Student: What chemical problem does this site pose for a binder?

Tutor: The target is a putative pre-16S rRNA nuclease, and the site is a mostly helical surface where hydrophobic side chains lie among polar and charged ones. A binder has to cover the oily parts while leaving the polar groups with either water or a hydrogen-bonding partner. All the structures and binding effects we discuss are computed predictions rather than laboratory measurements.

Student: The target sequence is: MSRILAIDYGKKRTGVAVTDVLQIIANGLTTVPTHQLLDFILKYVEKEPVERIIVGHPKQMNNQESENMRNIVPFVNQLRKKIPDIPVEFVDERFTSVLAHQAMLDGGLKKKDRQNKALVDEISATIILQSYLESKKYI

The starting design, a 69-residue minibinder that meets it with two helices, is: SQEERDWARLVELIGQLVDLIHERRELMKDPESPANARRIAEVEREIRRVQAMIRRVEGRLMAALAARQ

A model of the two together, with the target as the first chain:
């Protein structure tokens, strides 16, 4: 058993979270510019044991969400090509991720933390990963 | 209705989850502190418990939506 890595893929910035090697808890790792995401993941999996990568998949699509999906699919295809031994899985984030973003923006964080877009993205990725860990326990 | 109660509960639980994850992140800045180490363990248990409750409520909401089909 080794780490699970999660990304909350965004047009400009991507939040990244990772579990411990025992997959007990999700930790926020960083936020990276999306154009650097592939290199970041390749470097990370060289240094740390990662058994699976999960990608948040927004179910409700508007024009921006549709454009984000057009970018996510080629990225995931490229990632699978570069590290074929690590499965890449989409997870449905409709309720948890959307409500978590709303909660952070509506006052769940202090004002300075709400203005820190990297922190918001990192916490969002953490929530996606924590939700995934809990879903596996019931299967 | 039960659906309205479940939706309100989901919003409340996710707010709790955000707060817990943020608290853990702050504690992890000094994890060697014995007080922080104890609180980290407590928060991690609470995160798992809150996530389990979220999953049950989400399951009920998804089942209710499917039943309207």
């Amino acid at each position: 058993m080794s780490r699970i890595l999660a990304i909350d893929y965004g047009k400009k910035r991507t939040g990244v979270a990772v579990t411990d090697v025992l997959q007990i808890i999700a930790n926020g790792l960083t936020t990276v510019p999306t154009h650097q995401l592939l290199d970041f993941i390749l470097k990370y999996v060289e240094k740390e044991p990662v058994e699976r990568i999960i990608v948040g998949h927004p179910k409700q699509m508007n024009n921006q969400e549709s454009e984000n999906m057009r970018n996510i699919v080629p990225f995931v295809n490229q990632l699978r090509k570069k590290i074929p031994d690590i499965p890449v899985e989409f997870v449905d984030e409709r309720f948890t991720s959307v409500l978590a973003h709303q909660a952070m923006l509506d006052g769940g964080l202090k004002k300075k933390d709400r203005q820190n877009k990297a922190l918001v993205d990192e916490i969002s990725a953490t929530i996606i990963l924590q939700s995934y860990l809990e879903s596996k326990k019931y299967i | 209705s039960q659906e309205e109660r479940d939706w309100a509960r989901l919003v409340e639980l996710i707010g709790q989850l955000v707060d817990l994850i943020h608290e853990r992140r702050e504690l992890m800045k000094d994890p060697e502190s014995p007080a922080n180490a104890r609180r980290i363990a407590e928060v991690e248990r609470e995160i798992r418990r809150v996530q389990a409750m979220i999953r049950r409520v989400e399951g009920r909401l998804m089942a209710a939506l499917a039943a309207r089909q």

With that as the parent sequence, what does E58L in the binder's second helix do?

Tutor: Predicted binding is greatly reduced. E58 rests against target F95 and hydrogen-bonds to target T96, a bond that a leucine side chain cannot make. That loss is a plausible cause, but the variant cannot be placed reliably on the target, so its contacts are unknown.

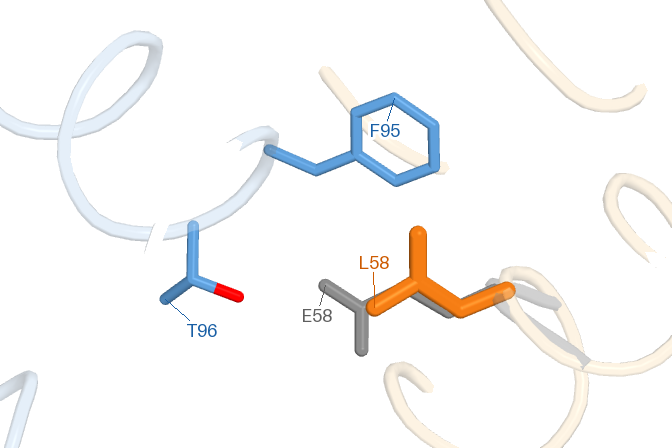
E58L, with the variant laid onto the earlier design's pose, shows the old side chain in gray, the new one in orange and target F95 and T96 in blue. These views use one predicted model apiece and draw its polar contacts as dashes; the discussion ignores those that don't recur across predictions.

Student: What about I47L, in the same helix?

Tutor: It is predicted to bind more weakly. I47 fits against target I25 and Q130. Leucine has the same size but branches farther from the backbone, so shape may matter here, though the modelled complex is too uncertain to confirm it.

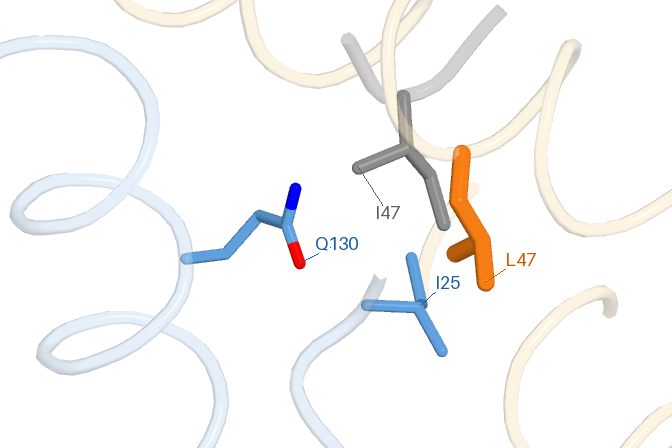
I47L is shown with target I25 and Q130.

Student: And R25F, in the first helix?

Tutor: This variant is less likely to bind, by the model. R25 touches target L119 and forms a salt bridge with target E122. Phenylalanine offers hydrophobic surface but no charge, which may explain the drop. There is no dependable placement for this variant either.

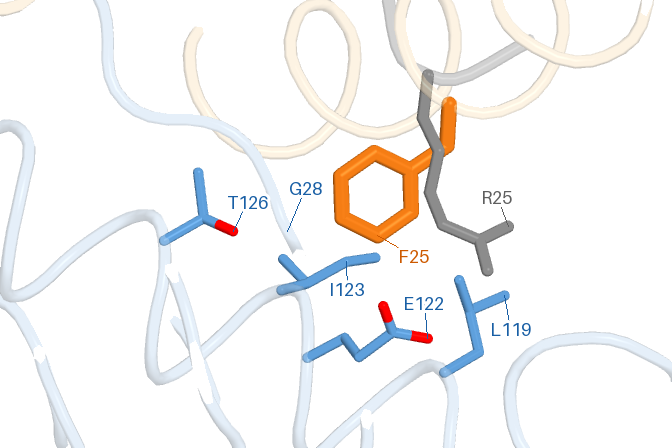
R25F is shown with target G28, L119, E122, I123 and T126.

Student: How does R55V in the second helix fare?

Tutor: Predicted binding is essentially unchanged, so the parent sequence stays. Arginine lies against target E134, S135 and Y138, whereas valine meets Q130, S131 and E134. The binder shifts: its W7 gains contacts, including a hydrogen bond to target D106, while its R24 loses the bond to target N27. Such gains and losses may cancel.

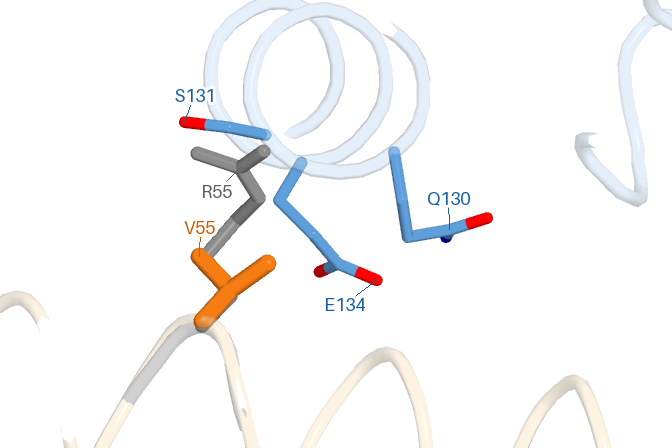
R55V is shown with target Q130, S131 and E134, with the old binder laid onto the new pose.

Student: What happens with I14H in the first helix?

Tutor: Predicted binding is improved, and this variant becomes the parent sequence. Isoleucine touches target L99 and A100, while histidine keeps only L99, and binder V18 gains target G108. The flat, polar ring may let the helix settle differently, but the contacts alone do not explain the gain.

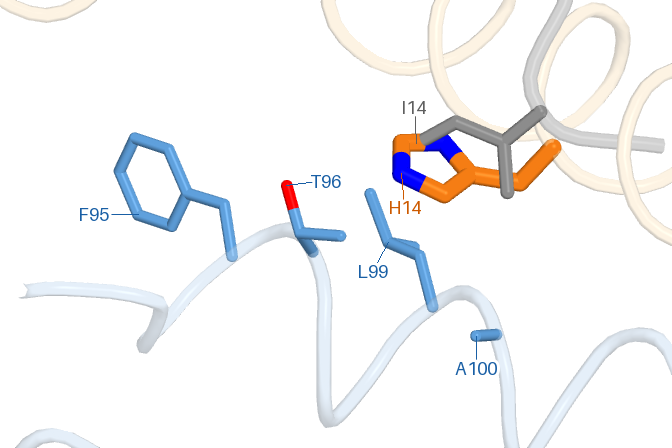
I14H is shown with target F95, T96, L99 and A100.

Student: And H14L at that position?

Tutor: It is a poorer predicted binder, so histidine stays. Both side chains touch target L99, and binder I21 even gains target I123. The contacts give no clear reason, but hydrophobicity alone seems insufficient at position 14.

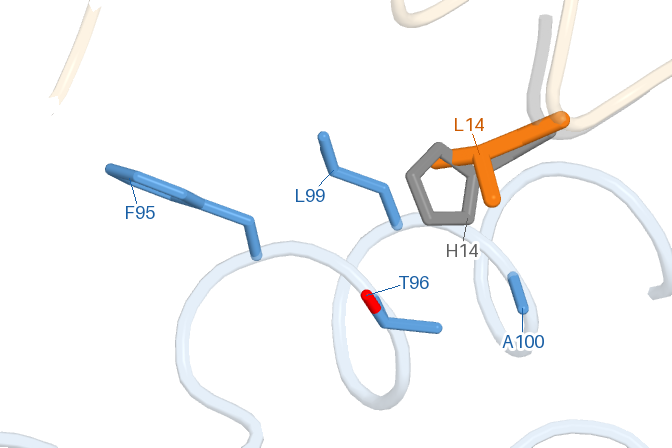
H14L is shown with target F95, T96, L99 and A100.

Student: What does E58S do?

Tutor: It is expected to reduce affinity. Serine loses glutamate's contact with target F95 and its bond to T96, and only grazes target E134. The binder moves, and its L17 comes away from target I127. Serine can form hydrogen bonds, but is probably too short to hold this one.

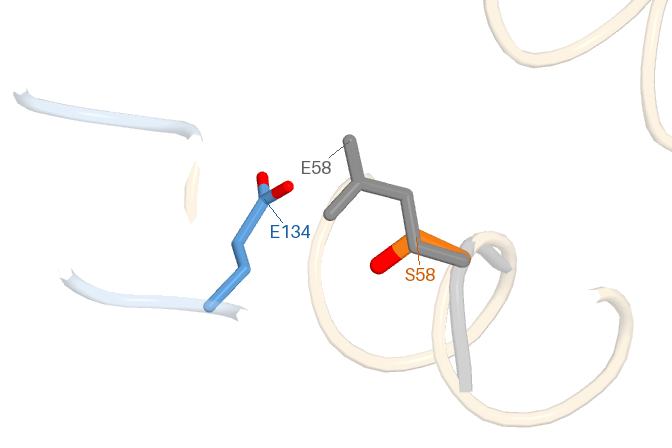
E58S is shown with target E134, with the old binder laid onto the new pose.

Student: How about I47S?

Tutor: Predicted binding is reduced. In this parent sequence, isoleucine sits against target Q130, which serine hardly reaches, and binder R24 also loses target I25. A small polar side chain probably leaves this part of the interface underfilled.

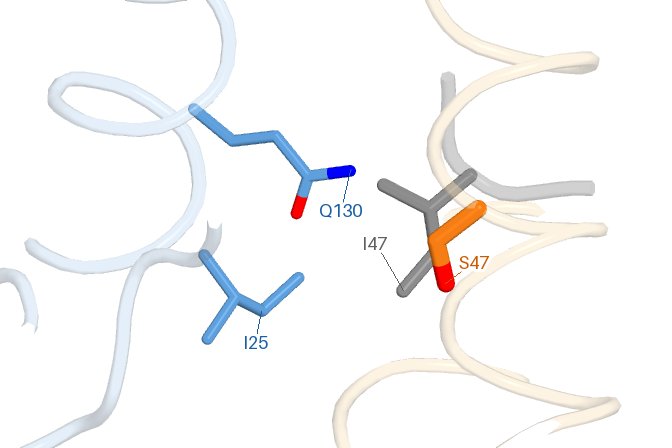
I47S is shown with target I25 and Q130.

Student: What is the effect of L10G in the first helix?

Tutor: It is predicted to bind much more tightly, and is carried forward with H14. Leucine presses against target L99, which glycine only brushes. However, binder W7 gains target V98, and binder V11 gains target Q102 and A103. Glycine usually costs helix stability, but here removing a side chain appears to let its neighbours approach the target.

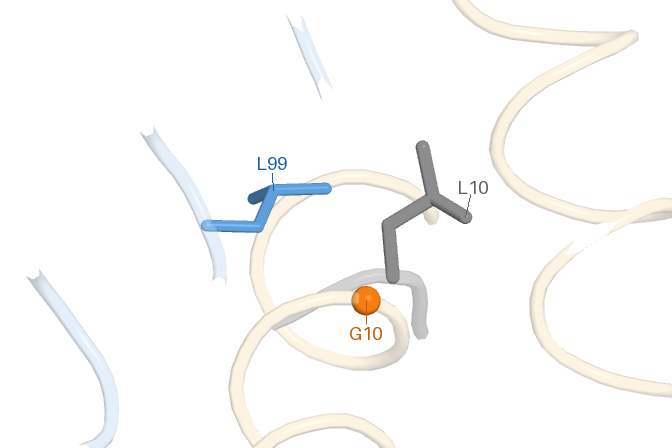
L10G is shown with target L99.

Student: What about E58D?

Tutor: This is a far poorer predicted binder. E58 now lies against target F95, T96 and L99, and hydrogen-bonds to both the backbone and the side chain of T96. Aspartate keeps a bond to T96 but loses the backbone bond and the packing. Since the charge is the same, the missing methylene group suggests that reach is important.

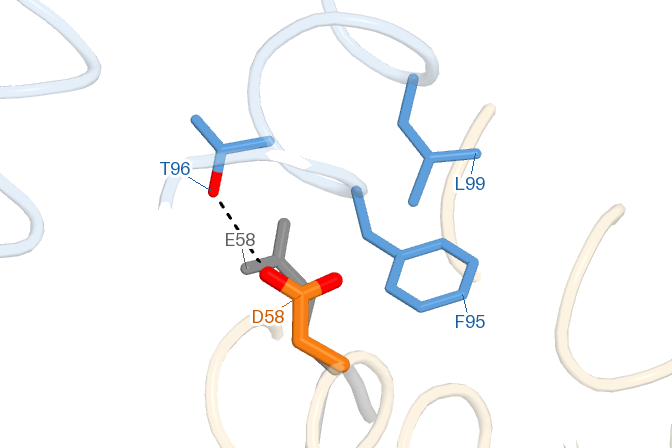
E58D is shown with target F95, T96 and L99.

Student: And Q51T in the second helix?

Tutor: This substitution is expected to enhance affinity, and it joins the parent sequence. Threonine touches target Q130, S131 and E134, just as glutamine does. Nearby, binder A52 gains target E134, and binder R55 gives up target Y138 while forming hydrogen bonds to the backbone and side chain of target S131. The shorter residue may make room for that arrangement.

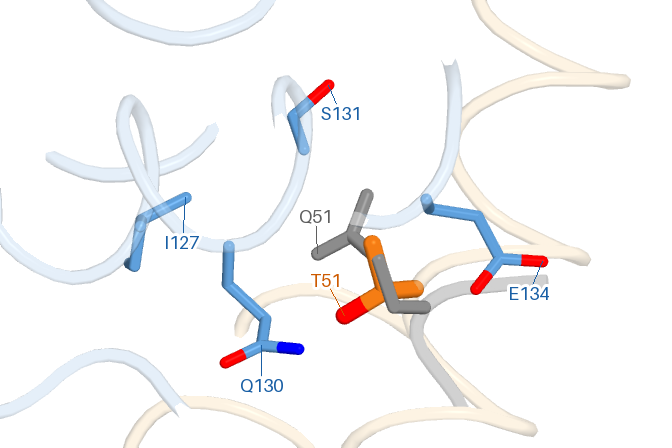
Q51T is shown with target I127, Q130, S131 and E134.

Student: How does E58W compare?

Tutor: The model makes it less likely to bind. Tryptophan keeps target F95 but loses L99 and the bonds to T96. Binder W7 and V11 also lose the contacts they gained with G10, so the bulky ring may hold the first helix away.

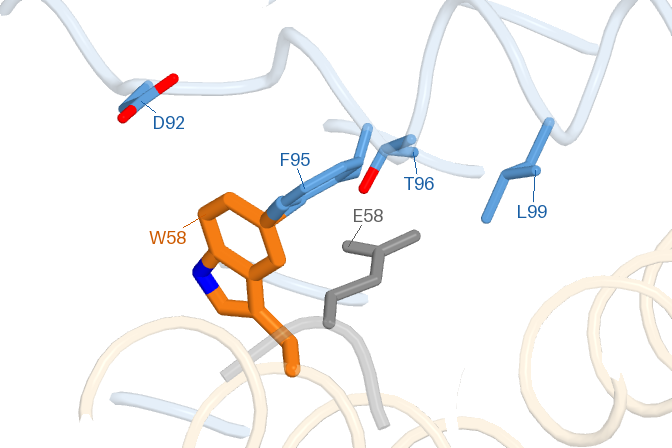
E58W is shown with target D92, F95, T96 and L99.

Student: What does H14V do?

Tutor: Weaker binding is predicted. In the current parent sequence, histidine touches target T96, L99 and A100. Valine keeps the last two and exchanges T96 for A103. A purely hydrocarbon side chain may be less suited than histidine to a spot beside a polar threonine.

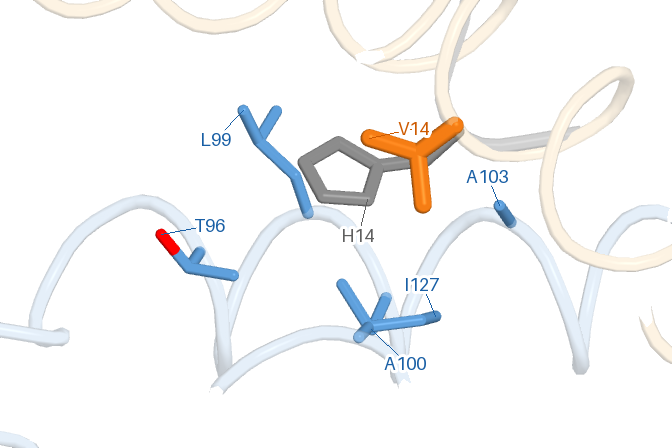
H14V is shown with target T96, L99, A100, A103 and I127.

Student: And L65M, near the end of the second helix?

Tutor: Predicted binding is about the same, and leucine is retained. Both residues cover target F95, and methionine also reaches target M61. That extra contact seems to add little, so either hydrophobic side chain appears adequate.

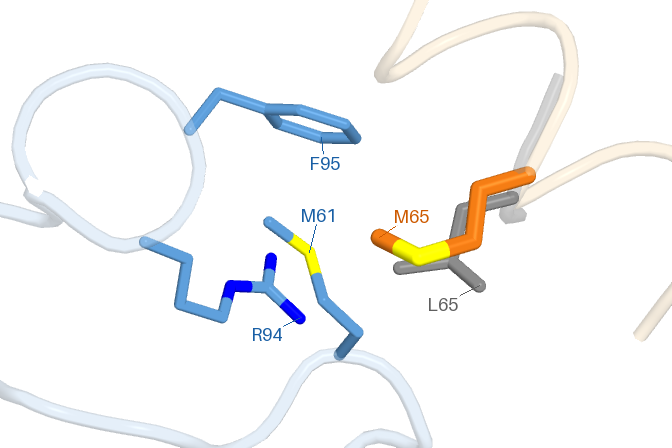
L65M is shown with target M61, R94 and F95.

Student: What happens with H14K?

Tutor: Affinity is expected to fall. Lysine keeps histidine's contacts with target T96, L99 and A100 and adds I127, so lost contacts are not the explanation. One possibility is the cost of partly burying a charge, which a largely neutral histidine would avoid.

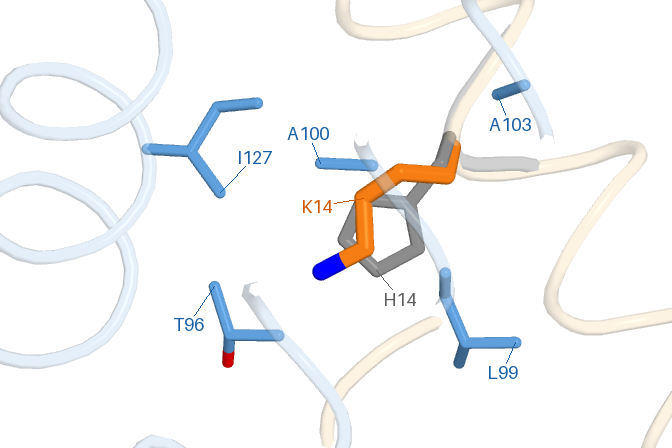
H14K is shown with target T96, L99, A100, A103 and I127.

Student: What does E58L do in the present parent sequence?

Tutor: It is predicted to bind more weakly. Leucine touches target F95 alone, without glutamate's packing on L99 or its bonds to T96, and binder H14 loses target T96 too. This supports the idea that position 58 needs a well-placed polar tip as well as packing.

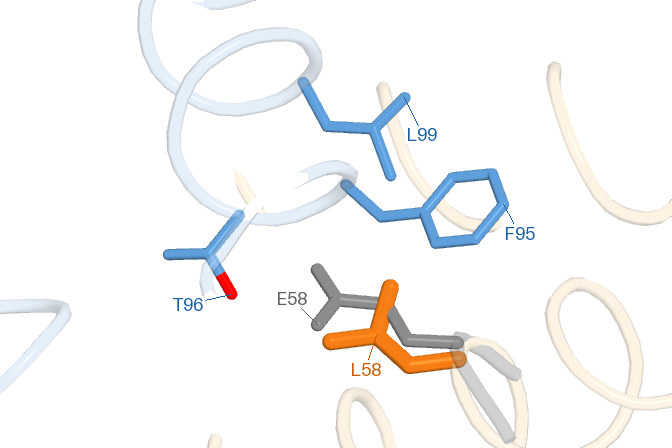
E58L is shown with target F95, T96 and L99.

Student: And G10L?

Tutor: Predicted binding is reduced, so glycine stays. Leucine restores the fuller contact with target L99, but binder W7 loses target V98, and binder V11 loses target Q102 and A103. This mirrors L10G and strengthens the inference that leucine here obstructs its neighbours' fit.

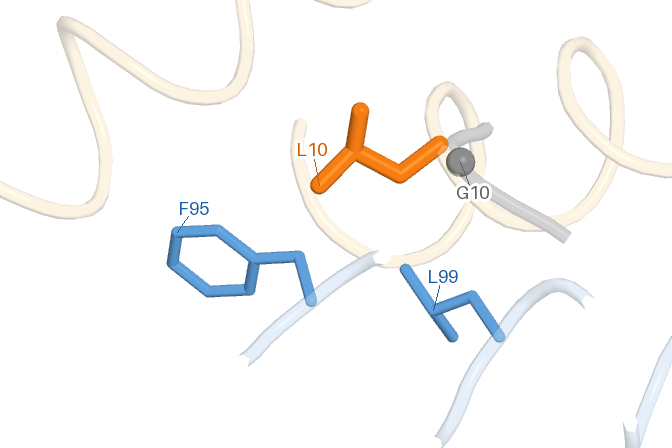
G10L is shown with target F95 and L99.

Student: What about R24H in the first helix?

Tutor: There is no clear change in predicted binding, and the parent sequence keeps arginine. R24 rests on target I25 and hydrogen-bonds to target N27, whereas histidine makes only glancing contact with N27. Those interactions may contribute little overall, perhaps because water can replace the hydrogen bond.

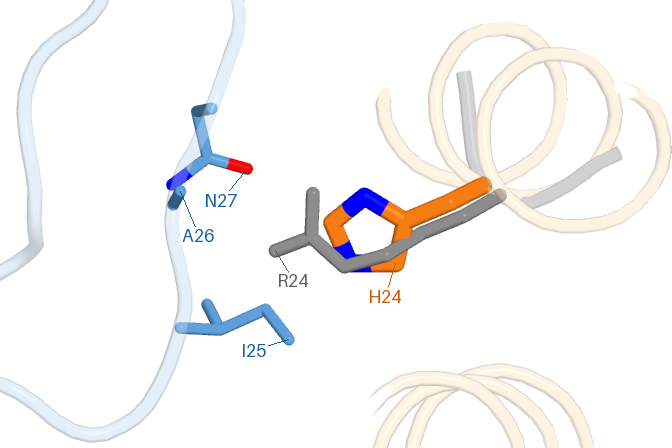
R24H is shown with target I25, A26 and N27.

Student: Which design comes out best overall?

Tutor: The one carrying L10G, I14H and Q51T, which is a far better predicted binder than the start and has a confidently modelled interface. Its sequence is: SQEERDWARGVELHGQLVDLIHERRELMKDPESPANARRIAEVEREIRRVTAMIRRVEGRLMAALAARQ

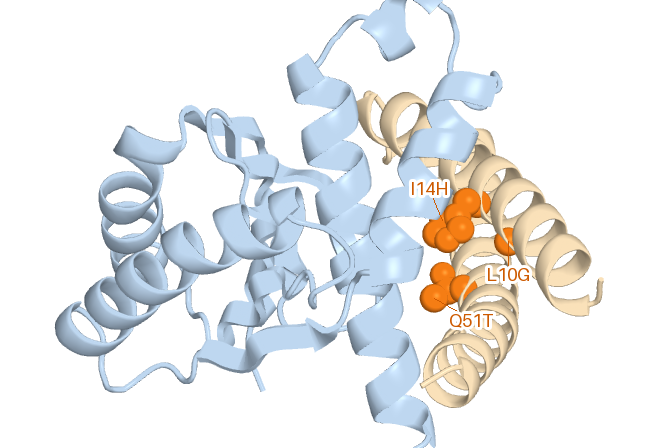
The whole final complex shows the target in pale blue and the binder in pale orange, with the side chains that differ from the start as orange spheres.

Student: So what does this target want from a binder?

Tutor: The predictions favor hydrophobic cover combined with precisely placed polar groups. Binder W7, L61, M62 and L65 gather around target F95, while binder L17 and I21 cover target I127. Of these, only position 65 is varied, so the others' roles rest on the modelled structure.

The clearest preference is for glutamate at binder position 58, long enough to lie along target F95 and L99 while bonding to T96. Aspartate, serine, leucine and tryptophan all reduce predicted binding. At position 14, the model prefers histidine to isoleucine, leucine, valine or lysine. It also favors isoleucine over leucine or serine at 47, against target I25 and Q130, and arginine over phenylalanine at 25, opposite target E122.

Elsewhere, smaller side chains do better: glycine at binder position 10 and threonine at 51 appear to let their neighbours engage, while positions 24, 55 and 65 each tolerate the one alternative tried. The predictions argue against crowding position 10, removing the charge at 25, reshaping 47 or giving up glutamate's hydrogen bonds to target T96.